Engineer: What is the target?

Analyst: A RelB/DinJ family addiction module antitoxin from Lactobacillaceae, or possibly one domain of it. The site spans helices near its C-terminal end and the loop between them, mixing hydrophobic and charged side chains.

Engineer: The target sequence is MSQTKRIQANVNKEVAIQAEMIINELGLTPTAVINSLYKKIAATGEIPFSFKLTPDQLADLELKELVKKIPEEKIRSKQELEDFFDED

The starting design, a 93-residue minibinder, is DDDDDGGLSPEQREYADRQIGKNLRAIQSIEEAIEEGDVSDEDLQAMLEFLEKQITKNEKTYEKSGSRRIMNLIGRLWEMFYKTQAAFRAKLQ

Co-folded model of the target and the binder:
């Protein structure tokens, strides 16, 4: 067997479960995916994905900040909806 | 910077941002009311009418601005509309 270097990382549990389900459906293992990533980086001199938020992810974050500016209310009836919004 | 403000003044931008936040709070409150099961048929009808009105309004805004924030909000409004519609249909049975 060739020499190997051990790589360790802590990954969020829910993310890891979801990612490993997909990896397994593709017929791969987490180790195979990590090894392929290292081989690609070594061969190309690049990291083969971006560390940027997508426009949709950015929009999600912005909306979360906007809602924080509005106090929570229990709104159920037509009158309460109208009182909460004064526009048509 | 791609989803800036569509040429809005600072005052117009602040108003638009407040309306987005209000829509999100209303969606949150509607969802909670449905999950708790303490809504009347009249309330569900009002919720559906409100959601349709907000969808129409925000679609017009999206046509003018192309704003990704507005597009995201429209998607959330539609999701809540279908959930509310399902709850209303379940009560009619």
């Amino acid at each position: 067997m060739s020499q190997t270097k051990r790589i360790q990382a802590n990954v969020n549990k829910e993310v890891a479960i979801q990612a490993e389900m997909i990896i397994n459906e593709l017929g791969l293992t987490p180790t195979a995916v990590i090894n392929s990533l290292y081989k690609k980086i070594a061969a190309t001199g690049e990291i083969p994905f971006s560390f940027k938020l997508t426009p949709d992810q950015l929009a999600d974050l912005e909306l979360k900040e906007l809602v924080k500016k509005i106090p929570e209310e229990k709104i159920r009836s037509k009158q309460e909806l109208e009182d909460f919004f004064d526009e048509d | 910077d791609d989803d800036d403000d569509g040429g809005l003044s600072p005052e117009q931008r602040e108003y638009a941002d407040r309306q987005i936040g209000k829509n999100l709070r209303a969606i949150q409150s509607i969802e909670e009311a449905i999950e708790e099961g303490d809504v009347s048929d009249e309330d569900l009808q009002a919720m559906l009418e409100f959601l349709e009105k907000q969808i129409t309004k925000n679609e017009k805004t999206y046509e003018k601005s192309g704003s990704r924030r507005i597009m995201n909000l429209i998607g959330r409004l539609w999701e809540m509309f279908y959930k509310t519609q399902a709850a209303f249909r379940a009560k009619l049975q």

Analyst: Every structure and change in binding here comes from computation, not measurement.

Engineer: Take S29Q with Q54K. Binder S29 touches target I75 and hydrogen-bonds to the backbone of E73 and I75, while Q54 has no steady contact. Is the mutant predicted to be stickier?

Analyst: Yes, stickier, and it becomes the parent sequence. Q29 lies along target E73, K74 and I75, hydrogen-bonding to the I75 backbone and to R76. K54 reaches target F85. Longer reach probably helps, though the credit can't be divided between the mutations.

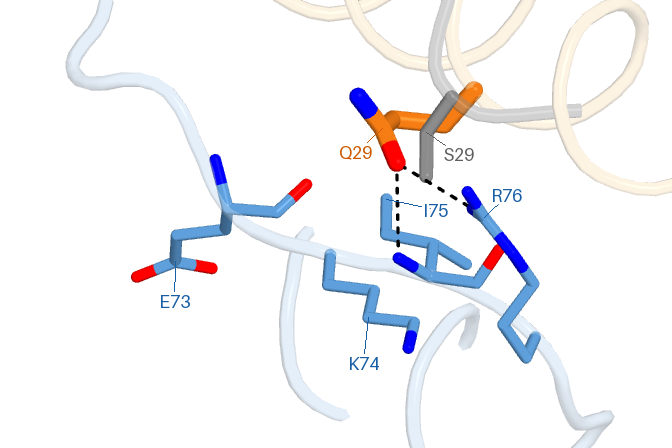
S29Q beside target E73, K74, I75 and R76, with the old side chain gray, the new one orange and the target's residues blue. Throughout, dashed lines are the polar contacts of just the one model drawn; a bond that most other predictions lack is treated as absent in the text.

Engineer: Binder Q19 hydrogen-bonds to target D88. Choose a label for the predicted effect of Q19H: beneficial, detrimental or neutral.

Analyst: Detrimental, so Q19 stays. The mutant has no reliable placement on the target. Perhaps the stiffer histidine can't reproduce glutamine's hydrogen bond.

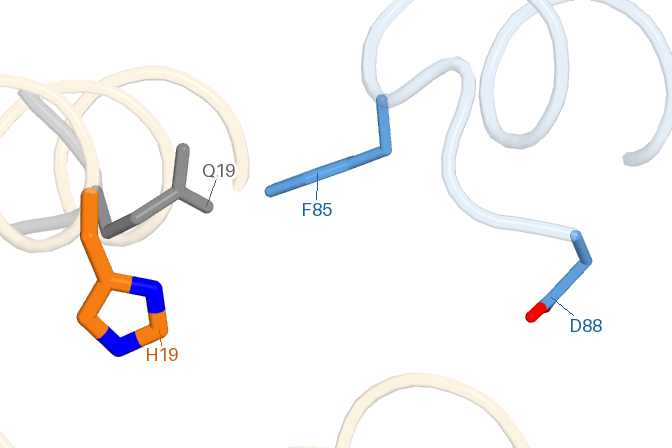
Q19H with target F85 and D88.

Engineer: Binder L73, in the third helix, only grazes target L63. Is L73M an improvement or a regression in predicted binding?

Analyst: A large improvement, and it joins the parent sequence. M73 settles against target A59, E62, L63 and L66. Its long, unbranched side chain seems to fill a largely hydrophobic patch that leucine hardly reaches. Elsewhere, binder D38 gains salt bridges to target K74 and R76.

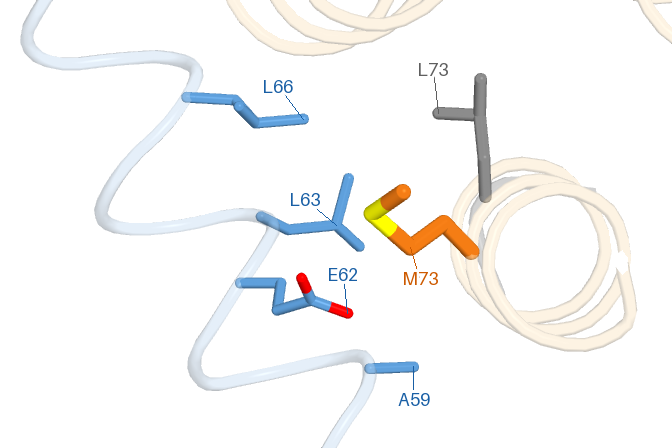
L73M with target A59, E62, L63 and L66, the old binder laid onto the new pose.

Engineer: Binder K22 rests against target I70, F84 and F85, hydrogen-bonds to the F84 backbone, and forms salt bridges with E87 and D88. Binder N23 touches F85. True or false: K22E with N23D is expected to favor binding.

Analyst: False; it is expected to disfavor binding strongly, and the parent sequence stands. No dependable complex emerges. Both new acids would sit near the target's acidic tail, so repulsion is plausible, though neither can be blamed individually.

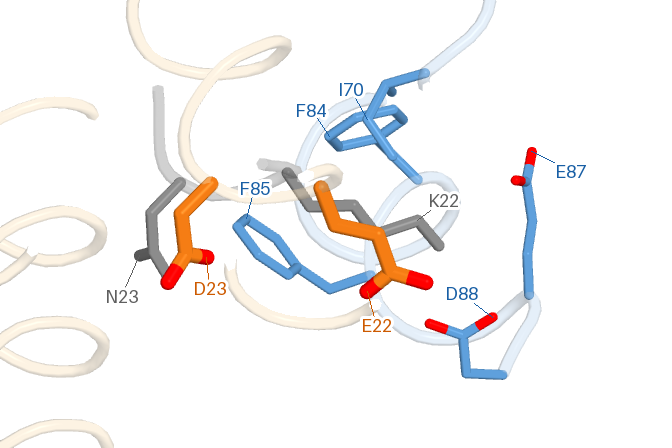
K22E and N23D laid onto the earlier pose, with target I70, F84, F85, E87 and D88.

Engineer: Binder E14 makes no lasting contact with the target. What's the predicted verdict on E14K: a help, a hindrance or neither?

Analyst: Neither, really, so E14 remains. K14 finds no steady partner either, which probably explains why reversing this charge matters so little.

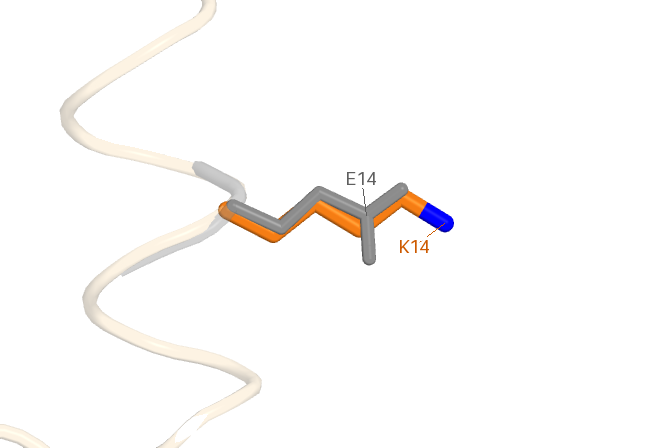
E14K, with no target residue close enough to be drawn.

Engineer: V39, in a binder loop, leans against target R76. Does V39W make the modelled binder stickier?

Analyst: No, far less sticky, and valine is kept. The mutant's position on the target is uncertain. Tryptophan may be too bulky here, crowding that arginine or distorting the binder's loop.

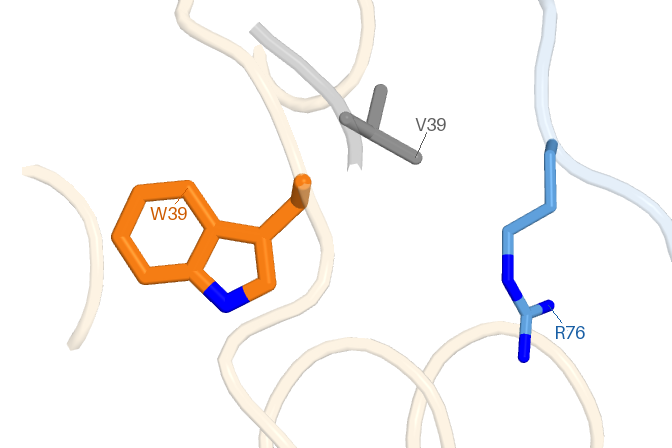
V39W laid onto the earlier pose, with target R76.

Engineer: In the second helix, binder F50 contacts target K78, L81, E82 and F85, and L51 contacts F85. Which label fits the prediction for F50I with L51I?

Analyst: Neutral, so neither is adopted. I50 keeps phenylalanine's partners, while I51 touches target L81 instead of F85. This face of the target seems to accept different hydrophobic shapes.

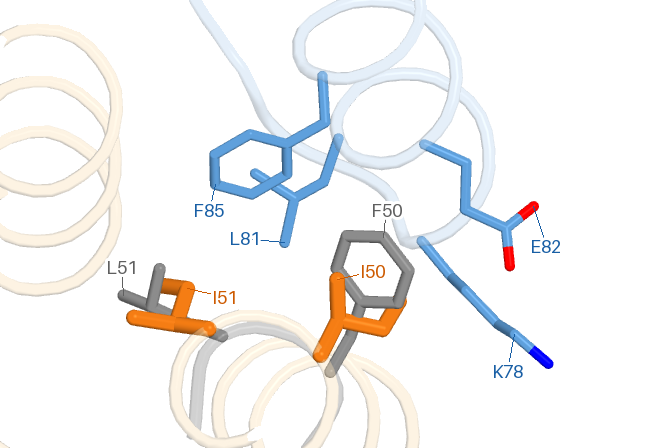
F50I and L51I with target K78, L81, E82 and F85.

Engineer: Binder I20 sits against target L66, and binder E36 forms a salt bridge with target R76. Is I20N with E36A a predicted improvement or regression?

Analyst: A large regression, with no trustworthy pose, so both are dropped. Asparagine puts a polar group beside a leucine, and alanine can't form the salt bridge. Either change, or both, could be responsible.

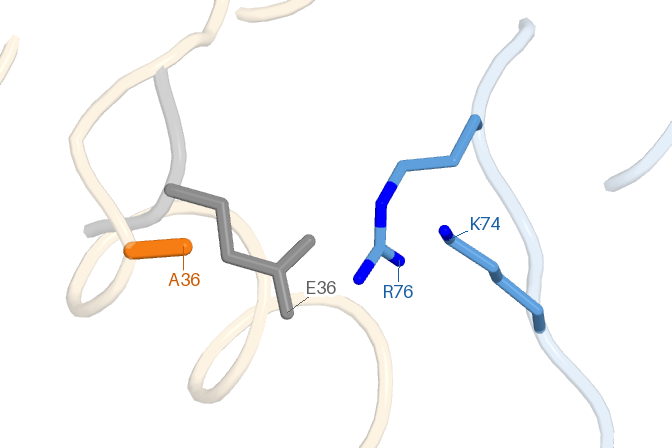
E36A laid onto the earlier pose, with target K74 and R76.

Engineer: Binder G21 brushes target L66, V67 and I70, and binder A33 touches target R76. True or false: G21Y with A33L would favor binding in the model.

Analyst: False; it would strongly disfavor modelled binding, so the parent sequence is unchanged. The mutant can't be placed with confidence. Both mutations add bulk where small residues lie close to the target, which suggests crowding at one or both.

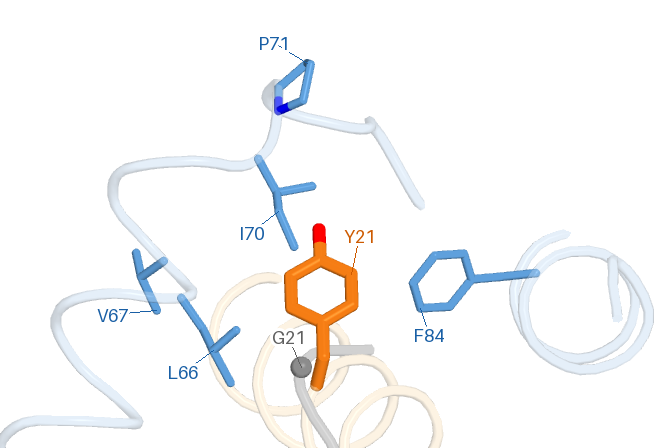
G21Y with target L66, V67, I70, P71 and F84.

Engineer: Binder L24 nestles against target L63 and V67. Is L24I expected to help, hinder or do neither?

Analyst: It's an expected hindrance, and L24 stays. I24 touches the same residues, but the binder loses contacts elsewhere, including Q19's hydrogen bond to target D88 and D38's salt bridge to target K74. Branching nearer the backbone may shift the helix, though the local contacts don't explain the result.

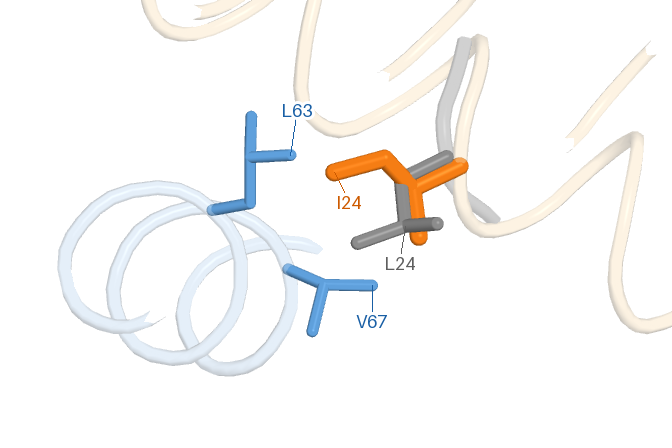
L24I with target L63 and V67.

Engineer: Binder I20 contacts target L66, and binder N23 contacts target F85. Does I20M with N23L make for a stickier binder in the prediction?

Analyst: Yes, stickier, and both enter the parent sequence. M20 only skims target L63 and L66, while L23 lies against F85. Leucine plausibly suits that aromatic ring better than polar asparagine does, but the contacts show no clear gain, and neither mutation is isolated.

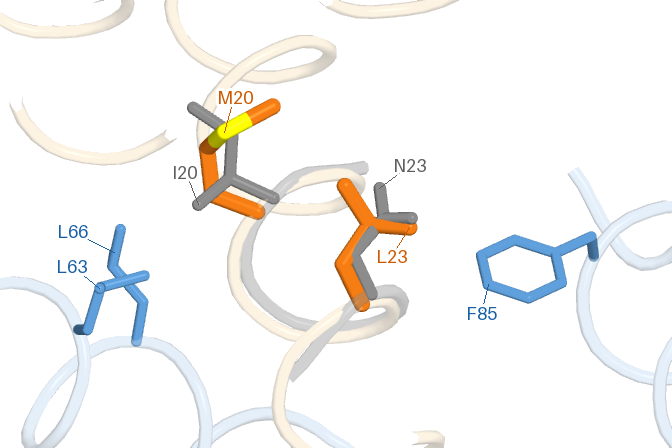
I20M and N23L with target L63, L66 and F85.

Engineer: Binder F50 still meets target K78, L81, E82 and F85. Is F50L predicted to be beneficial, detrimental or neutral?

Analyst: Neutral, and F50 is retained. L50 holds on to target L81 and E82 but gives up K78 and F85. As with isoleucine, a hydrophobic side chain against L81 may be enough without an aromatic ring.

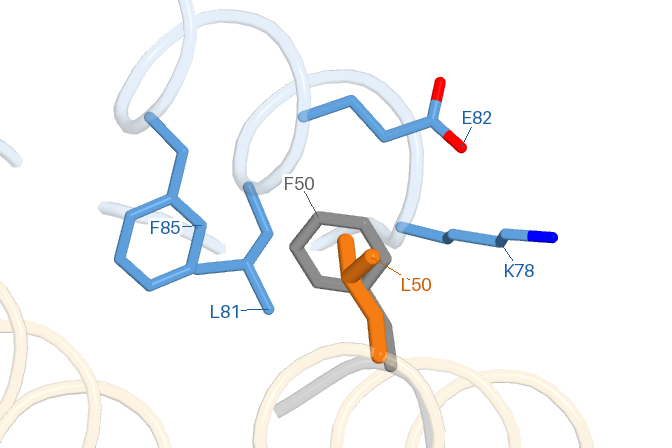
F50L with target K78, L81, E82 and F85.

Engineer: Now pair F50L, at that same patch, with D43E. Binder D43 has no stable contact in the parent sequence. Is that an improvement or a regression in computed binding?

Analyst: Neither; it performs on par and isn't carried forward. E43 touches target S77 and hydrogen-bonds to the K78 backbone, while L50 again meets L81 and E82. Since F50L alone is also neutral, glutamate's new contacts apparently add little.

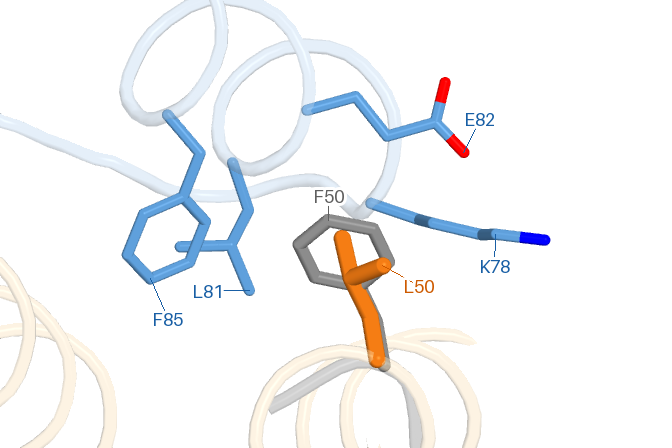
F50L in the double mutant, with target K78, L81, E82 and F85.

Engineer: Binder A26 touches target F85, and binder Q28 just reaches target V67. True or false: A26M with Q28F should favor predicted binding.

Analyst: False; it disfavors predicted binding, and both are set aside. M26 contacts target L81, F84 and F85, and F28 contacts V67. However, binder L23 and F50 lose F85, and K22 loses its salt bridge to target E87. The added bulk seems to displace existing contacts.

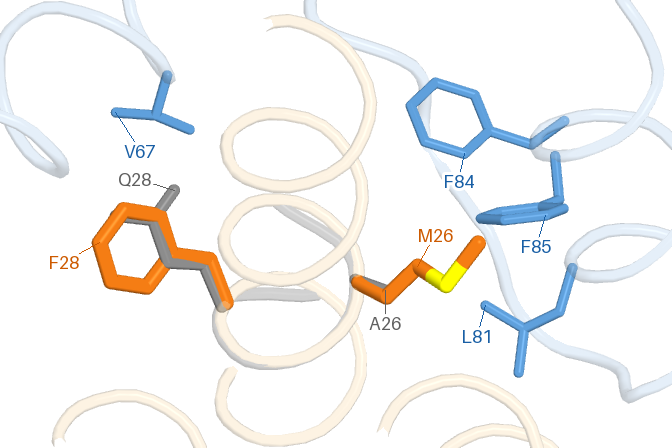
A26M and Q28F with target V67, L81, F84 and F85.

Engineer: Binder Y82 and K83, in the third helix, have no steady target partners. What's the computed verdict on Y82E with K83E: help, hindrance or neither?

Analyst: Neither, so the parent sequence holds. The glutamates also stay clear of the target, probably too far away for their charge to matter.

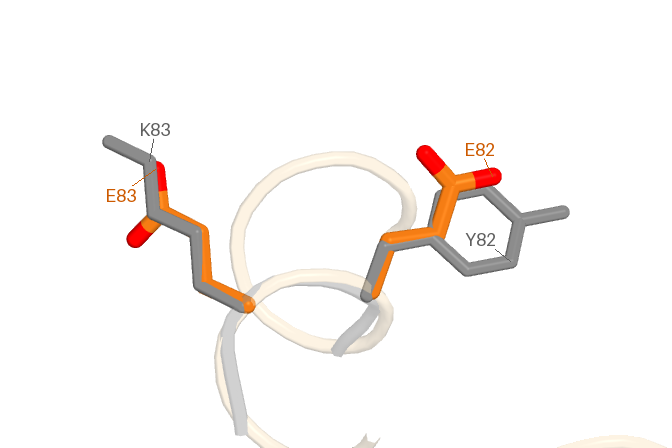
Y82E and K83E, with no target residue close enough to be drawn.

Engineer: Binder M20 lightly touches target L63 and L66, and G21 lightly touches L66, V67 and I70. Is M20F with G21E predicted to be stickier?

Analyst: No, far less sticky, with no convincing pose, so it isn't kept. Glutamate would push a charge toward hydrophobic residues, and phenylalanine may fit poorly. Both mutants that enlarge G21 fare badly, suggesting tight space, though each carries a second mutation.

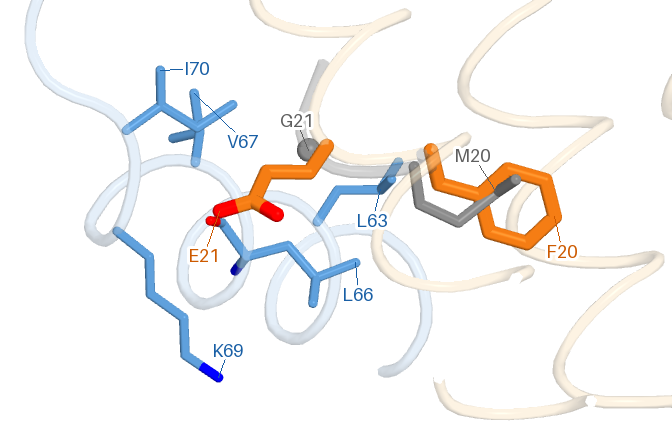
G21E and M20F with target L63, L66, V67, K69 and I70.

Engineer: Which design is best overall?

Analyst: The one carrying I20M, N23L, S29Q, Q54K and L73M. Its predicted binding is far better than the starting design's, and its modelled interface is confident.

Its sequence is DDDDDGGLSPEQREYADRQMGKLLRAIQQIEEAIEEGDVSDEDLQAMLEFLEKKITKNEKTYEKSGSRRIMNMIGRLWEMFYKTQAAFRAKLQ

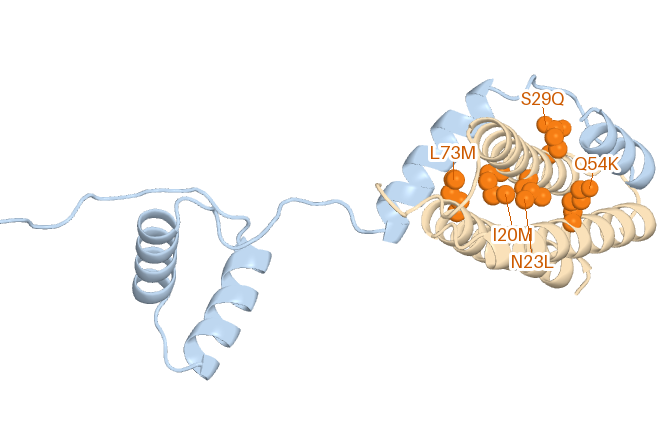
The final complex, with the target pale blue, the binder pale orange and side chains that differ from the start as orange spheres.

Engineer: So what does this target want from a binder?

Analyst: The predictions favor hydrophobic cover on two patches. Around target L63, L66 and V67, that means methionine at binder position 73, the clearest single gain, and leucine at 24. Around target L81 and F85, it means hydrophobic residues at 23, 50 and 51, with some freedom of shape at 50.

Between those patches, binder R25 and Q29 hydrogen-bond to the backbone of the target's loop. The favored design also matches charges: binder E32, E36 and D38 face the basic K74 and R76 region of the target, while binder R18 and K22 face its acidic tail, where Q19 adds a hydrogen bond.

The predictions argue against histidine at binder position 19, isoleucine at 24 and tryptophan at 39. On the less direct evidence of paired mutations, they also discourage acids at 22 and 23, asparagine or phenylalanine at 20, removing the acid at 36, and extra bulk at 21, 26, 28 and 33.